The target was 3-hydroxyanthranilate 3,4-dioxygenase from Burkholderia cenocepacia: MLSYGKPFNFQRWIDEHVHLLKPPVGNQQVWQDSDFIVTVVGGPNRRTDYHDDPLEEFFYQLRGNAYLNLWIDGKRERVELKEGDVFLLPPHVRHSPQRPESGSACLVIERQRPEGTVDGFEWYCDACGERVHRVELQLKSIVNDLPPLFDAFYESEEKRRCPRCGVVHPGKQGRTD

The starting design was a 63-residue minibinder: MTLLEIGKMLPDKRDAVVEEYKRLLTETERAIKASGGDPALVAVRDRLQAEVAEVMKGYKNYH

This is the structural model for those sequences.
């Protein structure tokens, strides 16, 4: 039995879901309850947090352009995802996806997390590059609680203070370019 | 359901609510297209969008 259904035209599927591939929703998962988490992500959207995924993430930029801000060896790097590009991000590489274009669409494939693994979300000082804050959670086994952890950071000047240079991270107004 | 009640939901229930709003938005967009832009359906779509926007404030997309 084909539990995930028969093949379908992916471009037509994307056309039929463009109303979700923009704010306020932003993305749509293609299949439910599958080991591969296959999502189409639209725009516009920008963010200042960096994700620490314990597993690989695959990107195929189907429409329009985006980019990933990365932190590699204490240095901010930018990886372009131009229309047509594919990219496989290794585990634990800190990444902050930036999707400035309305009408853009990116195929993102991840795996269901094994029990006991954590995802991390971090902020970095725009002035000196030091990690300002990190939160962790088990995405599969913890009911909740990412928004309260993000809100705790955004609402606290002390959590946003860079431990190296003392500059207060501007939260949602941080650098995205 | 009120915006306050949505904000108090546990994340698992919030995920289910988001998926239901996505379904309703999809059906409403199809109906708008089929009707040539019926203003009543546009109003429904706009209300659904405002409601899901409030739910998304309590939901962090990590993509």
């Amino acid at each position: 039995m084909l539990s995930y259904g028969k093949p379908f035209n992916f471009q037509r599927w994307i056309d039929e879901h463009v109303h979700l591939l923009k704010p306020p929703v932003g993305n749509q998962q293609v299949w439910q309850d599958s080991d591969f988490i296959v999502t189409v992500v639209g725009g516009p959207n920008r963010r200042t947090d960096y994700h620490d995924d314990p597993l690989e993430e695959f990107f195929y930029q189907l429409r329009g352009n985006a980019y990933l801000n990365l932190w590699i060896d204490g240095k901010r790097e930018r990886v372009e995802l131009k229309e047509g590009d594919v990219f496989l991000l290794p585990p634990h590489v800190r990444h902050s996806p930036q999707r400035p274009e309305s009408g853009s669409a990116c195929l993102v494939i991840e795996r269901q997390r094994p029990e006991g693994t954590v995802d991390g979300f971090e902020w970095y000082c725009d002035a000196c590059g030091e990690r300002v804050h990190r939160v962790e959670l088990q995405l599969k086994s913890i009911v909740n609680d990412l928004p309260p952890l993000f809100d705790a950071f955004y609402e606290s000047e002390e959590k946003r203070r860079c431990p190296r240079c003392g500059v207060v991270h501007p939260g949602k107004q941080g650098r995205t370019d | 359901m009120t915006l306050l009640e949505i904000g108090k939901m546990l994340p698992d229930k919030r995920d289910a609510v988001v998926e239901e709003y996505k379904r309703l938005l999809t059906e409403t967009e199809r109906a708008i297209k089929a009707s040539g832009g019926d203003p009543a359906l546009v109003a429904v779509r706009d209300r659904l969008q405002a409601e899901v926007a409030e739910v998304m404030k309590g939901y962090k997309n990590y993509h």

The site had two main parts. The binder's second and third helices lay against target H19, L20, P24 and V25, while its C-terminal loop reached strand residues T39, V41 and E110, polar N27 and R47, and hydrophobic L146 and F150. All structures here were predicted, and every verdict on binding was computed from those models rather than measured. Each mutant was made from the best design so far, called the baseline, and compared with it.

P11I/T26Q had a strongly negative predicted effect. In the binder's second helix, P11 had rested against target N144, and T26 had touched and hydrogen-bonded to target H19. The mutant could not be placed reliably on the target. Replacing proline may have altered the backbone, or the longer glutamine may have fitted H19 poorly, but neither was tested alone.

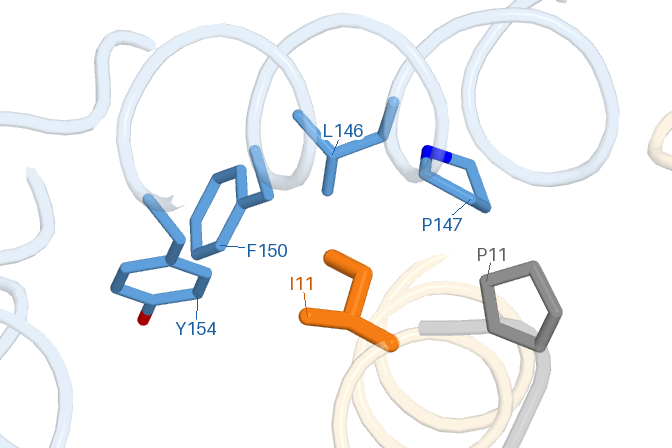
P11I near target L146, P147, F150 and Y154, with the old binder overlaid on the new pose, the old side chain gray, the new one orange and target residues blue. Here and below, any dashes link polar atoms that lie close in one sampled model; some don't hold up in repeat predictions, and the text doesn't count them.

For K60N, the predicted effect was negative. The lysine, in the binder's terminal loop, had lain against target L146 and F150. Asparagine left the pose uncertain, perhaps because its amide suited that hydrophobic surface poorly. The starting design remained the baseline.

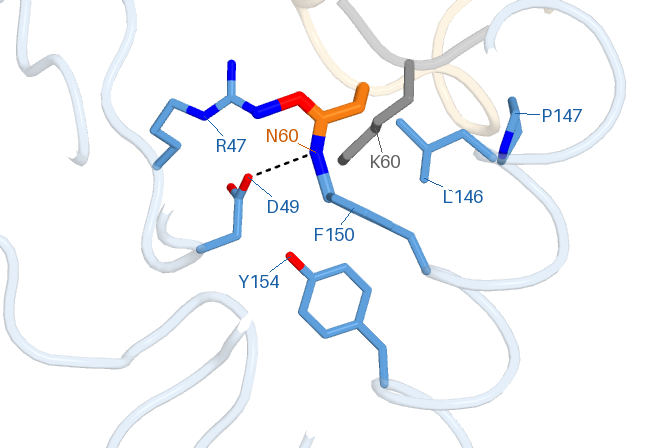
K60N among target R47, L146, P147 and F150.

L25R produced a large negative predicted effect. Binder L25, on the second helix, had made a hydrophobic contact with target L20, and no dependable pose emerged with arginine. A long, charged side chain was probably a poor partner for the target's leucine.

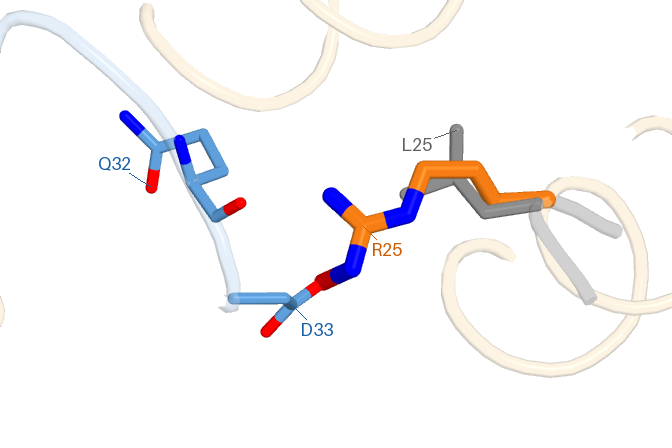
L25R with target Q32 and D33, the old binder overlaid on the new pose.

The predicted effect of K60S was positive, and this mutant became the baseline. Serine kept the contact with target F150 but gave up L146. Elsewhere, binder D15 gained a hydrogen bond to target S141, and binder Y59 and Y62 met target V143 and I142, respectively, while binder V52 left target V25. Since asparagine had fared worse than lysine, removing the charge was not a sufficient explanation. Serine's smaller size may have let the loop settle differently.

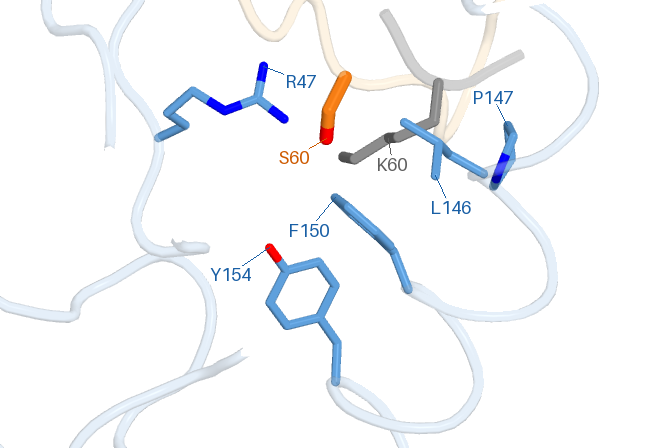
K60S among target R47, L146, P147 and F150.

With N61A/H63N, the predicted effect was strongly negative. Binder N61 had hydrogen-bonded to target N27 and the backbone of V25, and through its own backbone to R47. Binder H63 had contacted target V41, V108, E110 and I142, with hydrogen bonds to E110 and R99. Changing both of these well-connected loop residues left no reliable pose, and their individual contributions could not be separated.

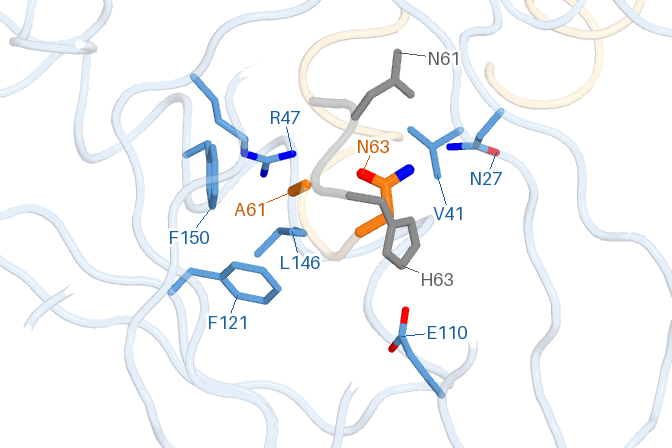
N61A/H63N with target N27, V41, R47 and E110.

T26S/V52F also had a strongly negative predicted effect. Binder T26 had engaged target H19, and binder V52, on the third helix, had touched target P24. The mutant's placement was too uncertain to assign new contacts. Serine retained a hydroxyl but lacked threonine's methyl, while phenylalanine added considerable bulk, so lost packing and crowding were both possible causes.

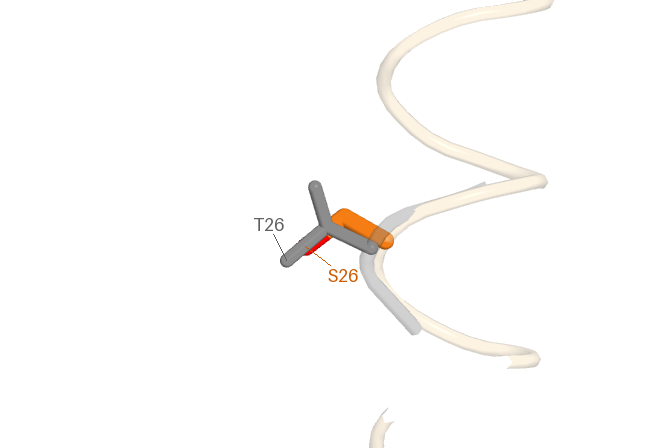
T26S, with the old binder overlaid on the new pose and no target residue near enough to draw.

Q49E gave a positive predicted effect and joined K60S in the baseline. On the binder's third helix, glutamine had only grazed target K22 and P24. Glutamate formed a salt bridge with that lysine and settled against the proline, although binder H63 lost its packing against target E110. The two side chains were similar in size, so charge pairing and a closer fit to P24 were both plausible sources of the gain.

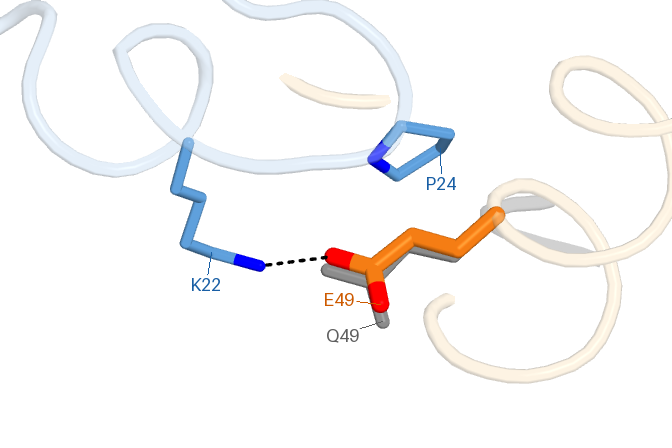
Q49E beside target K22 and P24.

The predicted effect of E49L/H63I was neutral, and the baseline stood. Leucine kept target P24 but lost the salt bridge. Isoleucine kept target T39, V41 and V108 but lost the hydrogen bonds to R99 and E110. Binder Y59 gained target F150 and D151, and binder K57 gained target P147, while binder V52, S60 and Y62 lost contacts. These gains and losses may have offset one another.

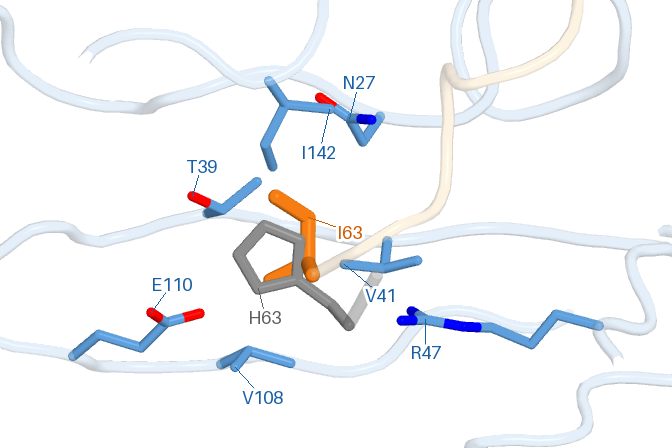
H63I with target T39, V41, V108 and E110.

D15E made essentially no predicted difference and was not kept. Either acid at this position on the binder's second helix hydrogen-bonded to target S141, suggesting room for the extra methylene. In the loop, a hydrogen bond to target R47 passed from binder S60 to the backbone of binder Y62.

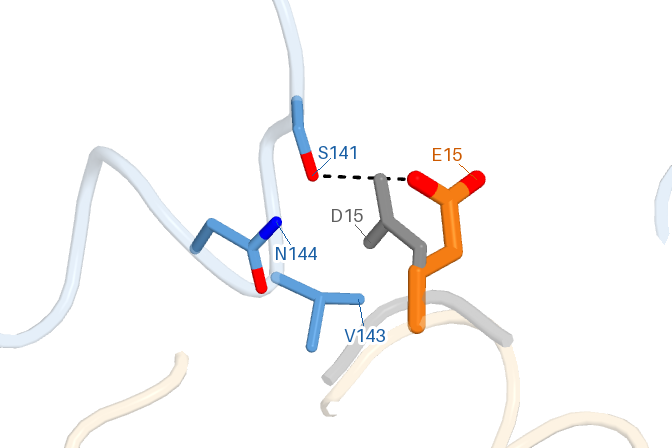
D15E beside target S141, V143 and N144.

For D12E, the predicted effect was negative. Both residues, in the binder's second helix, only brushed target N144, and farther away binder M56 lost its contact with target V25. The local contacts did not explain the decline.

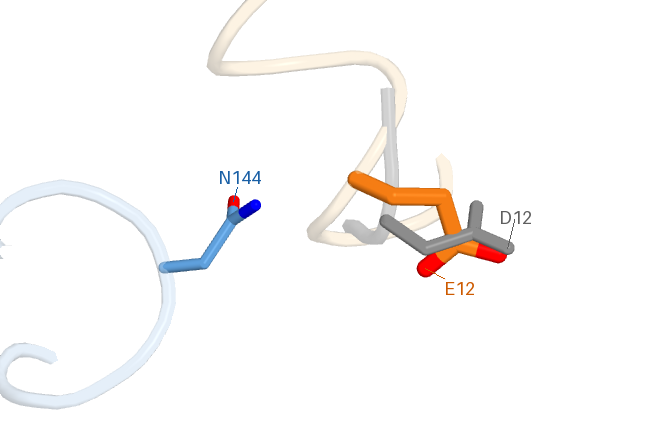
D12E beside target N144.

Y62F was neutral in its predicted effect, so tyrosine stayed. Removing the hydroxyl from this binder loop residue cost a hydrogen bond to target E110. The ring still met target H51, F121 and I142 and now reached L146, while the backbone bonded to R47. Binder D15 also gained contact with target V143. The hydroxyl therefore appeared dispensable when the aromatic packing remained.

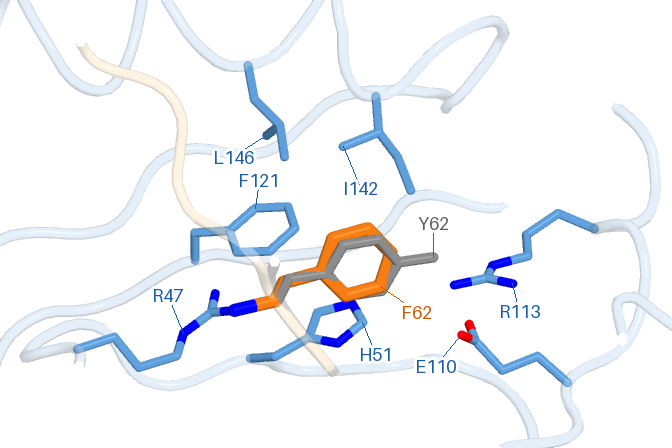
Y62F among target H51, E110, F121, I142 and L146.

The predicted effect of R14E was probably negative, and the mutation was not adopted. Arginine, on the binder's second helix, had lain against target P147, whereas glutamate made a backbone hydrogen bond to target N144. Binder D15, V18 and S60 gained contacts, but binder V52 left target P24. Arginine's longer aliphatic stem may have covered P147 better.

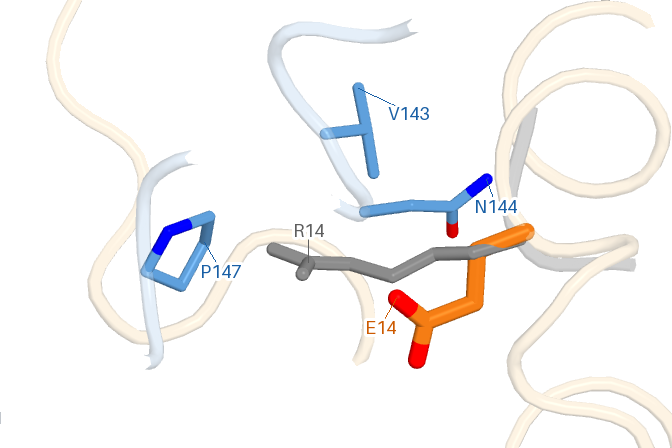
R14E near target V143, N144 and P147.

A50S/N61A had no appreciable predicted effect and was set aside. Binder position 50, on the third helix, made no consistent target contact in either form. Binder A61 lost the hydrogen bond to target N27, kept the backbone bond to R47 and met L146 and F150. The pose shifted, bringing binder Y59 to target P148 and taking binder Y62 off target H51 and F121. This tolerance of alanine suggested that the earlier N61A/H63N setback came from H63N or the combination, although the baselines differed.

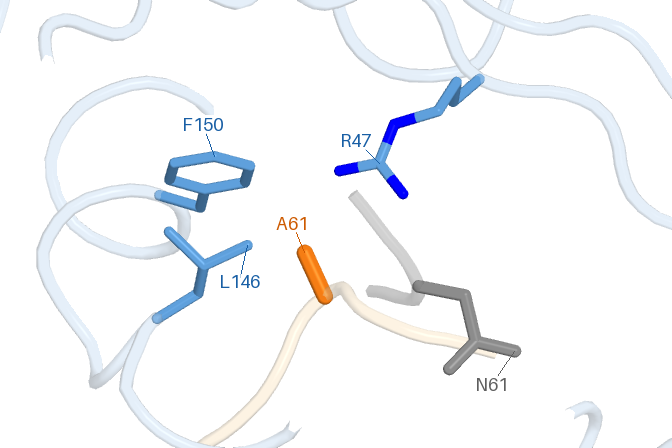
N61A with target R47, L146 and F150, the old binder overlaid on the new pose.

With E49Y, the predicted effect was again neutral, and glutamate stayed. Tyrosine gave up the salt bridge to target K22, hydrogen-bonded to the backbone of target H19 and kept P24. Binder M56 replaced V52 against that proline. The salt bridge thus seemed replaceable, and what glutamate, leucine and tyrosine shared was fuller contact with P24 than glutamine had made.

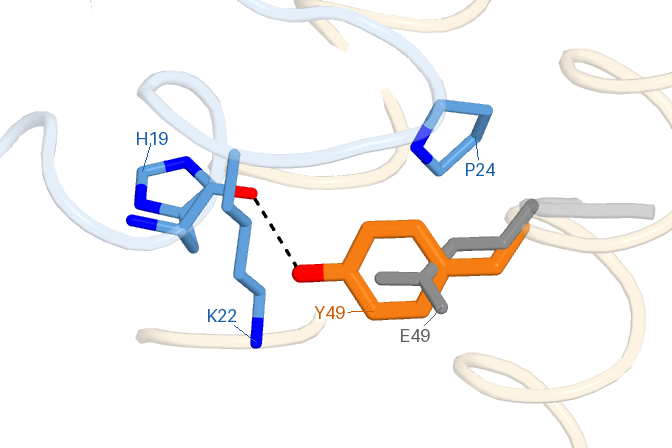
E49Y beside target H19, K22 and P24.

K57G/H63I had a positive predicted effect, and both mutations entered the baseline. Binder K57 had skimmed target P147, and glycine only skimmed target K172. Binder I63 kept target T39, V41 and V108, added N27, and exchanged the hydrogen bonds to R99 and E110 for a backbone bond to R47. Binder Y59 gained target F150 and D151, while binder S60 lost its bond to R47 and binder Y62 left target H51 and F121. Isoleucine plausibly suited the valine-rich strand surface, and glycine may have freed the loop to adjust. However, H63I had been neutral alongside E49L, and neither mutation was isolated, so the credit belonged to the pair.

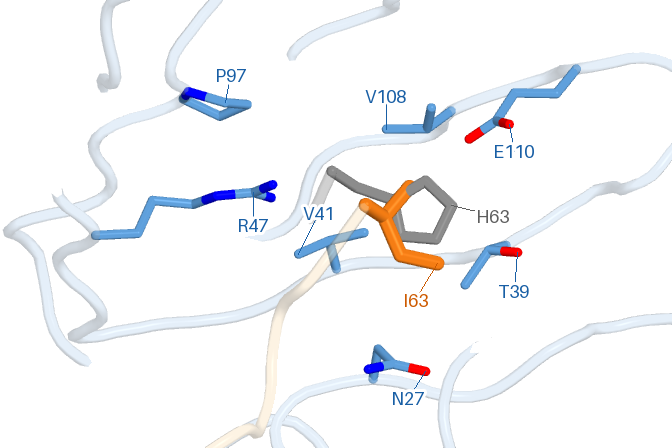
H63I with target N27, T39, V41, R47 and V108.

The best design overall carried Q49E/K57G/K60S/H63I, with a confidently modelled interface and a large positive predicted effect relative to the start: MTLLEIGKMLPDKRDAVVEEYKRLLTETERAIKASGGDPALVAVRDRLEAEVAEVMGGYSNYI

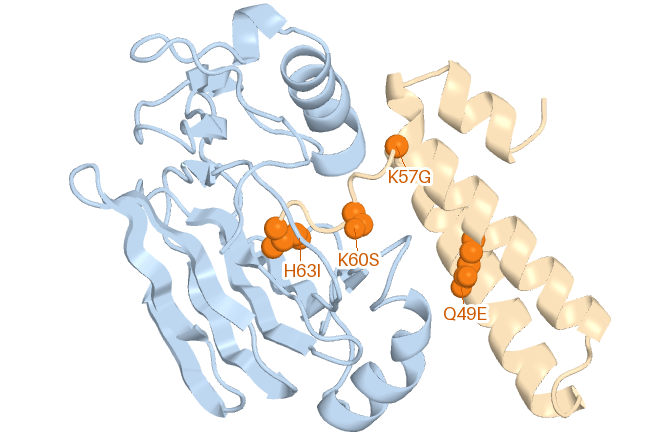
The whole final complex, with the target pale blue, the binder pale orange and the side chains changed from the start as orange spheres.

Taken together, the predictions favored a binder that held the target with two helices and a closely fitted loop. On the second helix, they favored hydrophobic L25 against target L20, with binder T26 and E29 at target H19. Binder K22, never varied, hydrogen-bonded to target N27 and Q28. Binder R14 lay on target V143 and P147, and either acid at position 15 served target S141. On the third helix, position 49 did best with a side chain that covered target P24, with glutamate also pairing with target K22, while binder V52, A53 and M56 supplied nonpolar contact to target P24 and V25.

In the loop, the predictions favored small serine at 60 and glycine at 57 together with isoleucine at 63, the latter facing target T39, V41 and V108. Binder Y59 offered a ring to target F150 and Y154 and a hydrogen bond to D151, and either aromatic tried at 62 could meet target I142. Binder N61 hydrogen-bonded around target N27, though alanine was tolerated in a shifted pose. The predictions disfavored arginine at 25, asparagine at 60, glutamate at 12 and probably at 14, and the pairs P11I/T26Q, T26S/V52F and N61A/H63N, each of which changed two interface residues at once.